# Shaping a nanobody against a DUF305 protein

Our starting design was a 112-residue nanobody that lay along a largely helical face of its target, a DUF305 domain-containing protein from Actinoplanes. Every structure and outcome here was computed, and none comes from an assay.

Target sequence: MRRALIWLTASLVFLGGCDSGPAGAGTSAAPASPREGGVSARHGDADTAFVRALIPHHQAGIGLASALAEATPQARTLASAVIATQQDEVVRMSGWLRAWGAGQPPSVNPSAPPSAGPDPVRAFIAHQEQAIKLAQQEQANGTNPEALAFARQIVESRTGQIIELEKISAEQVSPG

Starting nanobody: EVQLVESGGGLVQAGGSLRLSCVASGIKSPSILIAWYRQPPGNERDWVATIPEDLPAAADSVKGRFTVSRDNAKNTLYLQMNSLEPEDTATYYCWDTGTRIWGQGTLVTVSS

Modelled complex:
């Protein structure tokens, strides 16, 4: 019933309105799992939990990246890249939930963006460490190949962001 | 107040090993963002290694030779340095991003 309802809603036109990801076909000749909306239909509870937790986390991260850019000019290029990339990733993950029939994306109220507090660099680093933890849980327990690949990408990219911000922060403080 | 104290530096022959420790004291928060840096004589301080969320990362110049690890119960970051080269001669510092404090440094001298 939910998947049929989602398909009816997604067919606001007869096109696959659930297609929010990149072109989803595998590159190998191996037998393909059914794909819908650019993601394999095969998924487990861990894949769903990962995506449902990460969507609101990303949206909070966009707010923290804006605060970082305002407070730390040296981080502006990184912050702009985070904002653009994470907006696209929220759309992709929302499409995965629809394709899996896993309910609506978690509700997000943008009227109250998260506060970075007195140290936007520290707040952003801590936020990205949480994203790494969520991705590591997916790597350990997930079964969906697109979500697993995305979790690997998160671990690698967020680790790089943390290192870059550590370097920026360290350069601002002379040794005594 | 927070202090970072490095130890374990000294004189070692090329090919040798050393293990550095960075002990954080006065820490009241649950997480510490500590990284290793080094300053070769007459040069700027360079990033060496860190371990965000138990995922070791190191500079390309030391990758495969240096291993970073952490003991959270002791608030200690370790740097295991193997296959040391004369180019590794530097003062080694730890840096805590959360408190924005440097340690005092420990000198490593690698002789050929």

Numbering runs sequentially along each chain, without an antibody numbering scheme.

In CDR1, the binder's L33 rested against target I125. In CDR2, T50 and P52 met target I163 and I162, while E53 formed a salt bridge with target K133, close to the like-charged E129. In CDR3, W95 covered target S169, A170 and V173, and R100 hydrogen-bonded to S169. The framework joined in through Y37, R45, W47 and W102, which together reached target I163, K167, A170, V173 and P175.

In each round, a script made swaps in the best design so far, which we'll call the parent.

## Round 1: L33H and G98D

With L33H and G98D in place, the binder was predicted to outperform the parent. In CDR1, H33 kept leucine's contact with target I125 and added a hydrogen bond to E129. In CDR3, glycine had only grazed target D119 and R122, whereas D98 formed a salt bridge with R122. The binder's T97 also gained contact with target E166.

Both swaps offered polar partners to charged residues, which may explain the gain, though we can't divide the credit. This design became the parent.

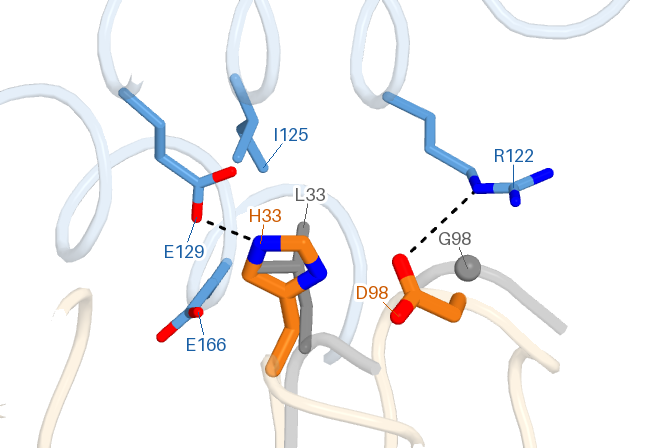
L33H and G98D near target R122, I125, E129 and E166, with old side chains in gray, new ones in orange and target residues in blue. The close-ups each come from a single predicted structure, whose polar contacts are dashed; only those that persist from model to model count as bonds in the text.

## Round 2: I32V and T97K

The variant with I32V and T97K was predicted to bind far less strongly than the parent. Previously, I32 in CDR1 had brushed target E129, and T97 in CDR3 had leaned against E166. The variant could not be placed reliably, so we have no new contacts to read. Lysine might seem a natural partner for a glutamate, but its length may have been hard to accommodate. Neither swap was kept.

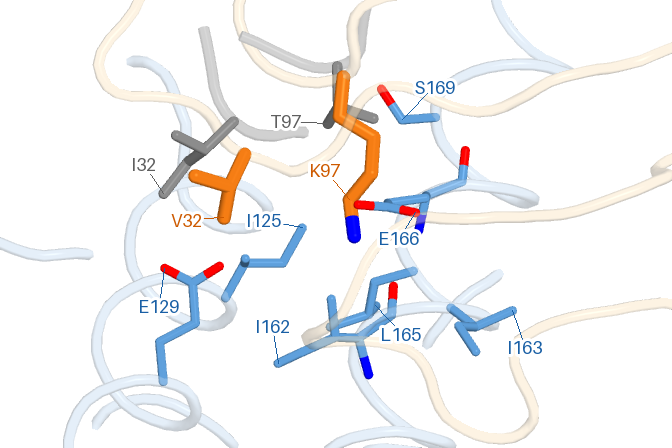
I32V and T97K laid onto the earlier design's pose, near target I125, E129, E166 and S169.

## Round 3: A35G and D98T

Under A35G and D98T, the modelled interface became weaker. Glycine at 35, in CDR1, gave up alanine's faint contact with target E166. T98 still touched target R122 but had no charge to form a salt bridge. That loss is a plausible cause, although glycine may also have loosened the fold. The parent stayed.

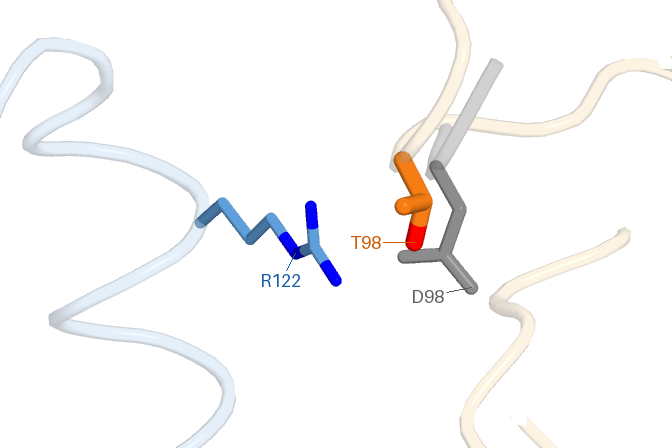
D98T beside target R122.

## Round 4: H33E and R100T

Carrying H33E and R100T, the design was expected to be a far weaker binder than the parent. H33 had hydrogen-bonded to target E129, while R100 had bonded to S169 and touched V173. No dependable pose emerged for the variant. A glutamate at 33 would probably face repulsion from E129, and threonine lacks arginine's reach, so either could have hurt. Both were dropped.

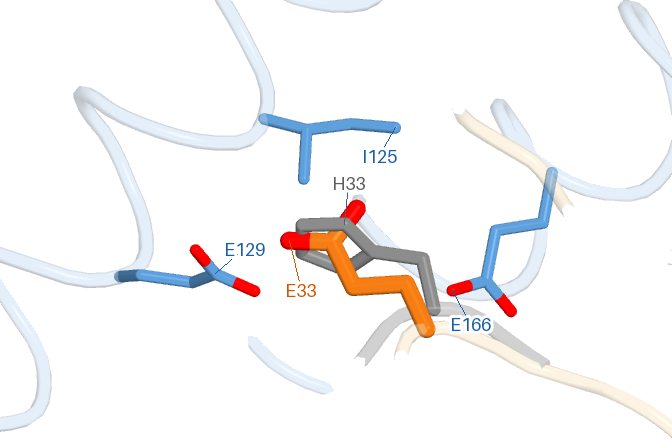
H33E laid onto the earlier design's pose, near target I125, E129 and E166.

## Round 5: W95F and T97I

Let's talk about W95F and T97I, both in CDR3. Together they hurt predicted binding. The smaller F95 held on to target S169 and A170 but no longer reached V173. I97 kept target E166 and picked up I125, which the binder's H33 let go, while R100 gained a salt bridge with target D119.

The added contacts were evidently not enough, perhaps because tryptophan's broad ring covered the nonpolar patch better. We kept the parent.

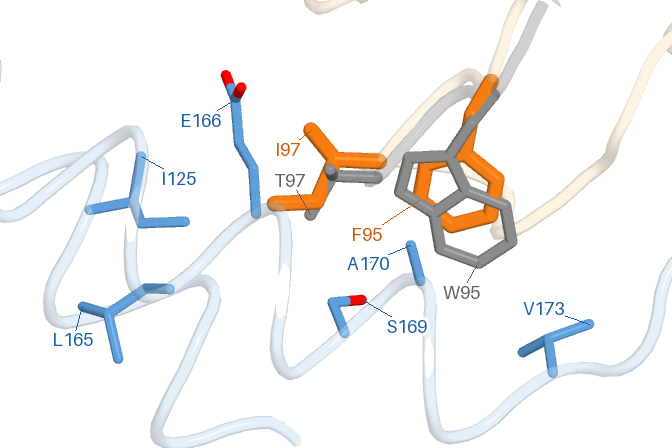
W95F and T97I among target I125, E166, S169, A170 and V173.

## Round 6: I32K

With I32K alone, the binder outperformed the parent in the prediction. Isoleucine had only skimmed target E129, and lysine made no persistent contact at all, so the contacts don't explain the gain. A positive charge in CDR1 might suit the nearby acidic surface even without a fixed partner. K32 was carried forward.

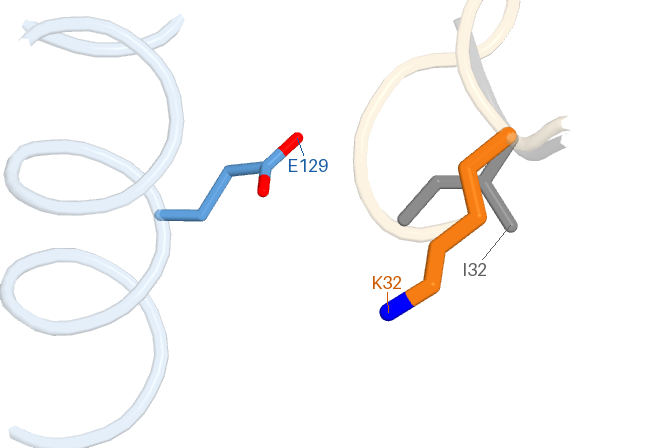
I32K near target E129.

## Round 7: D54T and T97S

The variant with D54T and T97S was computed to bind far less strongly than the parent. In CDR2, D54 had had no regular partner, whereas T54 lay against target E129 and K133. S97 went from threonine's simple contact with target E166 to hydrogen bonds with both E166 and R122. Meanwhile the binder's H33 bonded to R122 and left I125, and T50 lost target I163.

Those lost nonpolar contacts may have outweighed the new bonds, but we can't single out either swap. The parent remained.

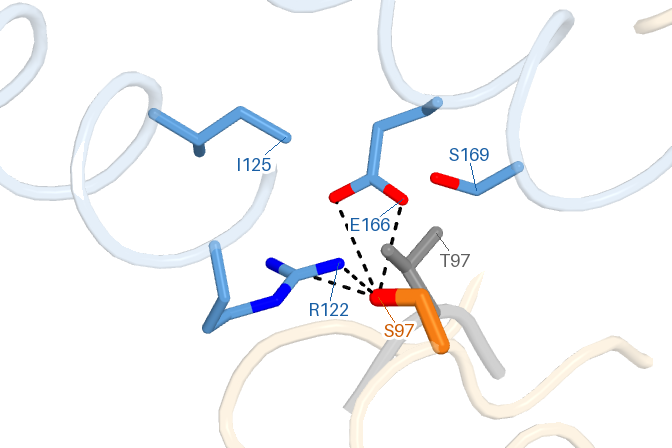
T97S among target R122, I125, E166 and S169.

## Round 8: H33W and R100G

Under H33W and R100G, the predicted interface became far weaker. The parent's H33 sat against target I125 and E166 and bonded to E129, while R100 engaged S169 and V173. The variant's placement was too uncertain to interpret. Tryptophan may have crowded the site, and glycine removed a side chain entirely. As in round 4, positions 33 and 100 changed together, leaving their effects entangled. Neither swap survived.

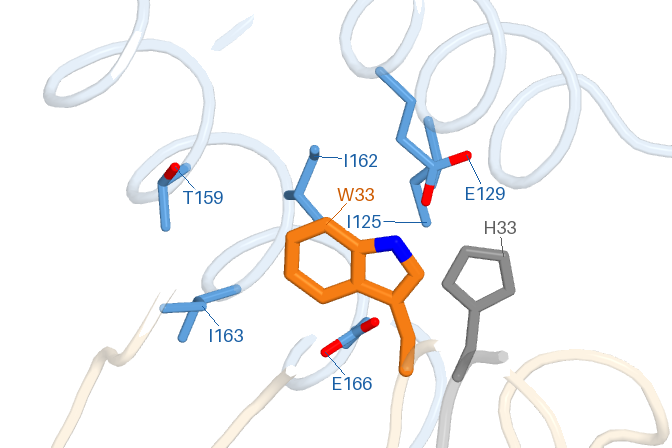
H33W laid onto the earlier design's pose, near target I125, E129, I162 and E166.

## Round 9: S29Y and D54T

Carrying S29Y and D54T, the design was predicted to bind far more weakly than the parent. Position 29, in CDR1, had no lasting target contact before or after. The previously unengaged position 54 now met target I132 and K133, and the binder's E53 lost its contact with target E129. CDR2 may have shifted unfavorably, but these small changes hardly explain so large a drop. The parent was retained.

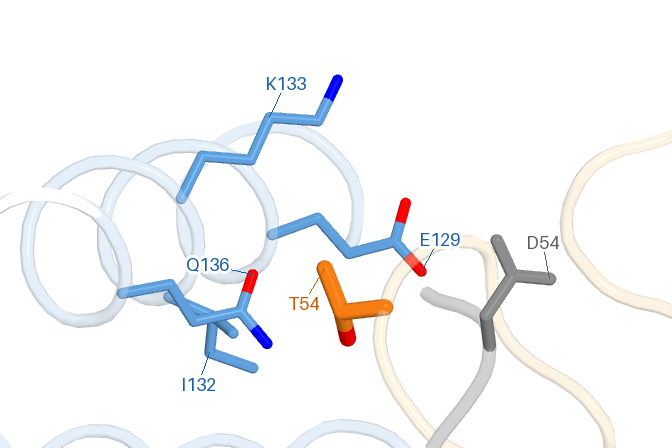
D54T near target E129, I132, K133 and Q136.

## Round 10: T50S and P52D

Let's turn to T50S and P52D, both in CDR2. They badly hurt predicted binding. T50 and P52 had both rested on target I163, and the variant found no trustworthy pose. Serine removed a methyl group, and aspartate brought a charge to a greasy patch, where shedding water would probably be costly. Both swaps were discarded.

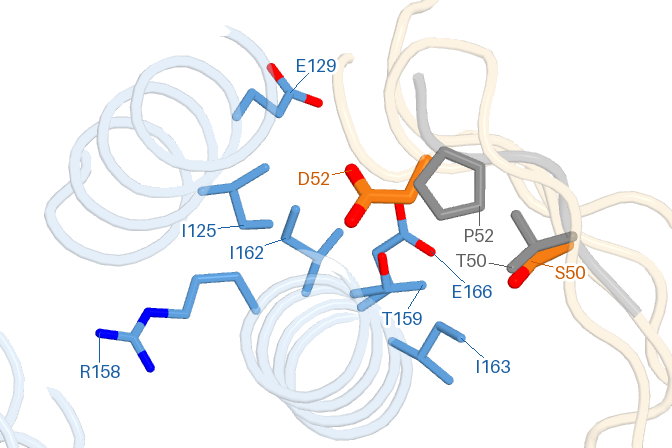
T50S and P52D laid onto the earlier design's pose, near target T159, I162, I163 and E166.

## Round 11: P52L and T97S

With P52L and T97S in place, the binder was expected to outperform the parent. Where proline had touched target I163, L52 nestled against T159 and I162. S97 stayed against target E166, and both S97 and D98 gained backbone hydrogen bonds to target R122. H33 added a bond to E166 but lost I125, while Y37 lost target A170 and E53 lost its contact with target E129.

Leucine plausibly suited the nonpolar patch. T97S had also appeared in round 7, so its value may depend on its company, and neither swap was tested alone. The pair entered the new parent.

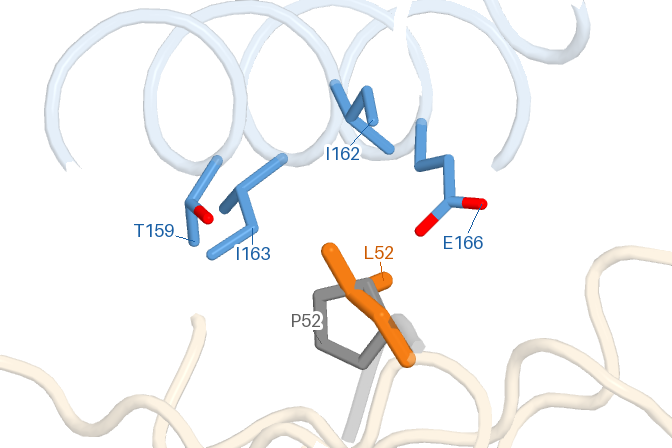
P52L near target T159, I162, I163 and E166.

## Round 12: E53P and A57K

The variant with E53P and A57K, both in CDR2, was predicted to bind less strongly than the parent. P53 escaped the like-charge pairing with target E129 but gave up the salt bridge to K133. K57 lay against target T159 and I163, which alanine had hardly reached, while the binder's T50 lost I163. Either the missing bridge or a lysine intruding on nonpolar surface could have been responsible. The parent stood.

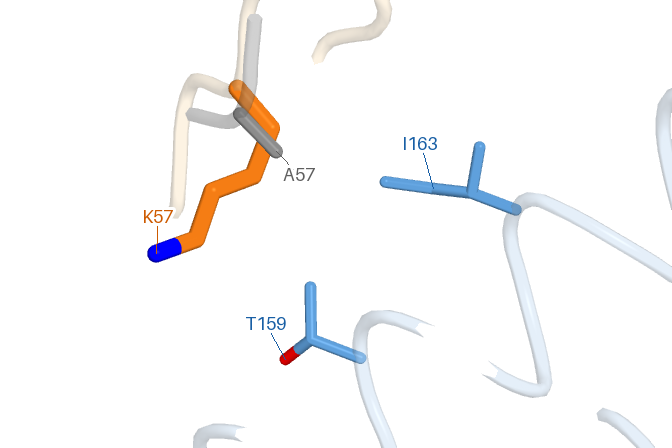
A57K beside target T159 and I163.

## Round 13: P30L and D54T

Under P30L and D54T, the modelled interface was about as strong as the parent's. Neither position 30 in CDR1 nor position 54 in CDR2 held a target contact, before or after. Elsewhere, D98 regained a salt bridge with target R122 and R100 touched V173, without clear benefit. So D54T was not invariably costly, and its effect may depend on the surrounding sequence. The parent was unchanged.

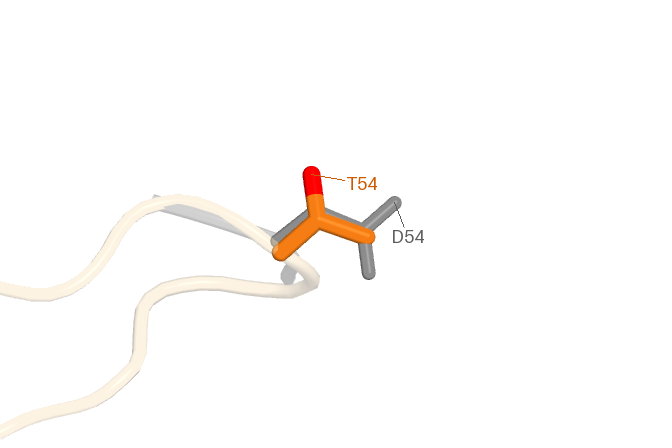
D54T, with no target residue close enough to be drawn.

## Round 14: T99Y

Carrying T99Y, the design was predicted to bind much like the parent. Neither threonine nor tyrosine at this CDR3 position consistently engaged the target, so the extra ring probably had little to offer. The binder's R100 gained target V173, while S97 lost E166. The swap was not adopted.

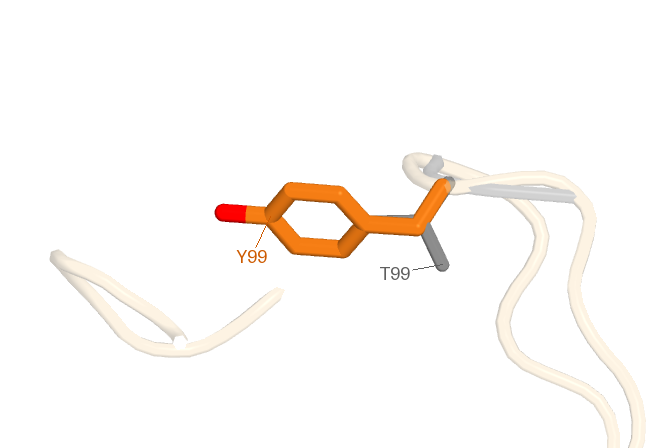
T99Y, with no target residue near enough to be shown.

## Round 15: E53P

Let's talk about E53P by itself. It hurt predicted binding. Again the salt bridge to target K133 vanished, and proline only grazed E129. The binder's R100 gained target V173, and S97 lost E166.

This swap could therefore lower the prediction without A57K. The bridge was probably worth more than the nearby repulsion cost, although proline may also have constrained the loop. We kept E53.

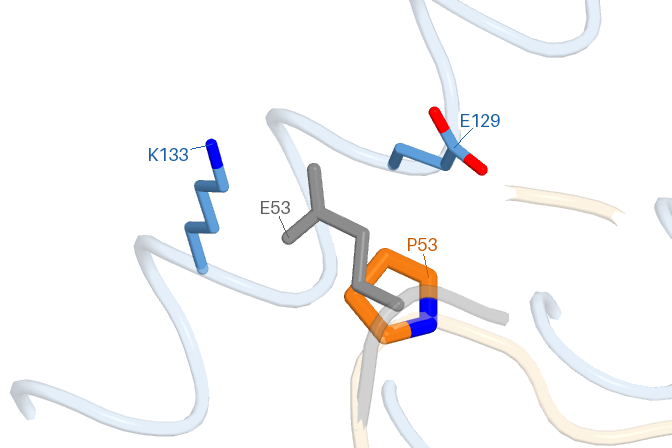
E53P near target E129 and K133.

## What this target wants

The best design came from round 11 and carried I32K, L33H, P52L, T97S and G98D. It was predicted to bind far better than the start, with moderate confidence in its modelled interface.

Final nanobody: EVQLVESGGGLVQAGGSLRLSCVASGIKSPSKHIAWYRQPPGNERDWVATILEDLPAAADSVKGRFTVSRDNAKNTLYLQMNSLEPEDTATYYCWDSDTRIWGQGTLVTVSS

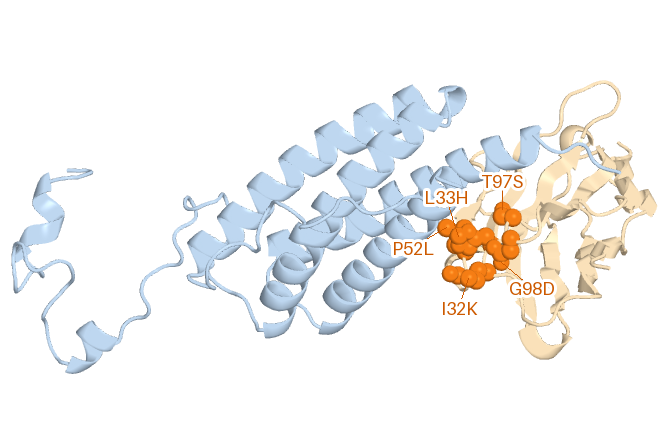
The final complex, with the target in pale blue, the binder in pale orange and side chains that differ from the start as orange spheres.

The predictions favored polar partners for the target's charged residues. In the final model, the binder's K32 formed a salt bridge with target E129, H33 hydrogen-bonded to E129 and E166, and E53 paired with K133. A small serine at 97 and an aspartate at 98 met target R122 through backbone hydrogen bonds. Of these choices, only those at 32 and 53 were probed by single swaps.

They also favored nonpolar cover on two patches. The binder's W47, T50 and L52 covered target T159, I162 and I163. W95 and W102 covered target A170 and V173, with W102, Y93 and R45 against P175. Much of that came from framework residues that were never varied.

The predictions argued against proline in place of E53. More tentatively, since these swaps came in pairs, they argued against acid at 33 or 52, tryptophan at 33, lysine at 97, and smaller side chains at 50, 95 or 100. Extra bulk at 29, 30 or 99, which made no steady contact with the target, brought no predicted gain.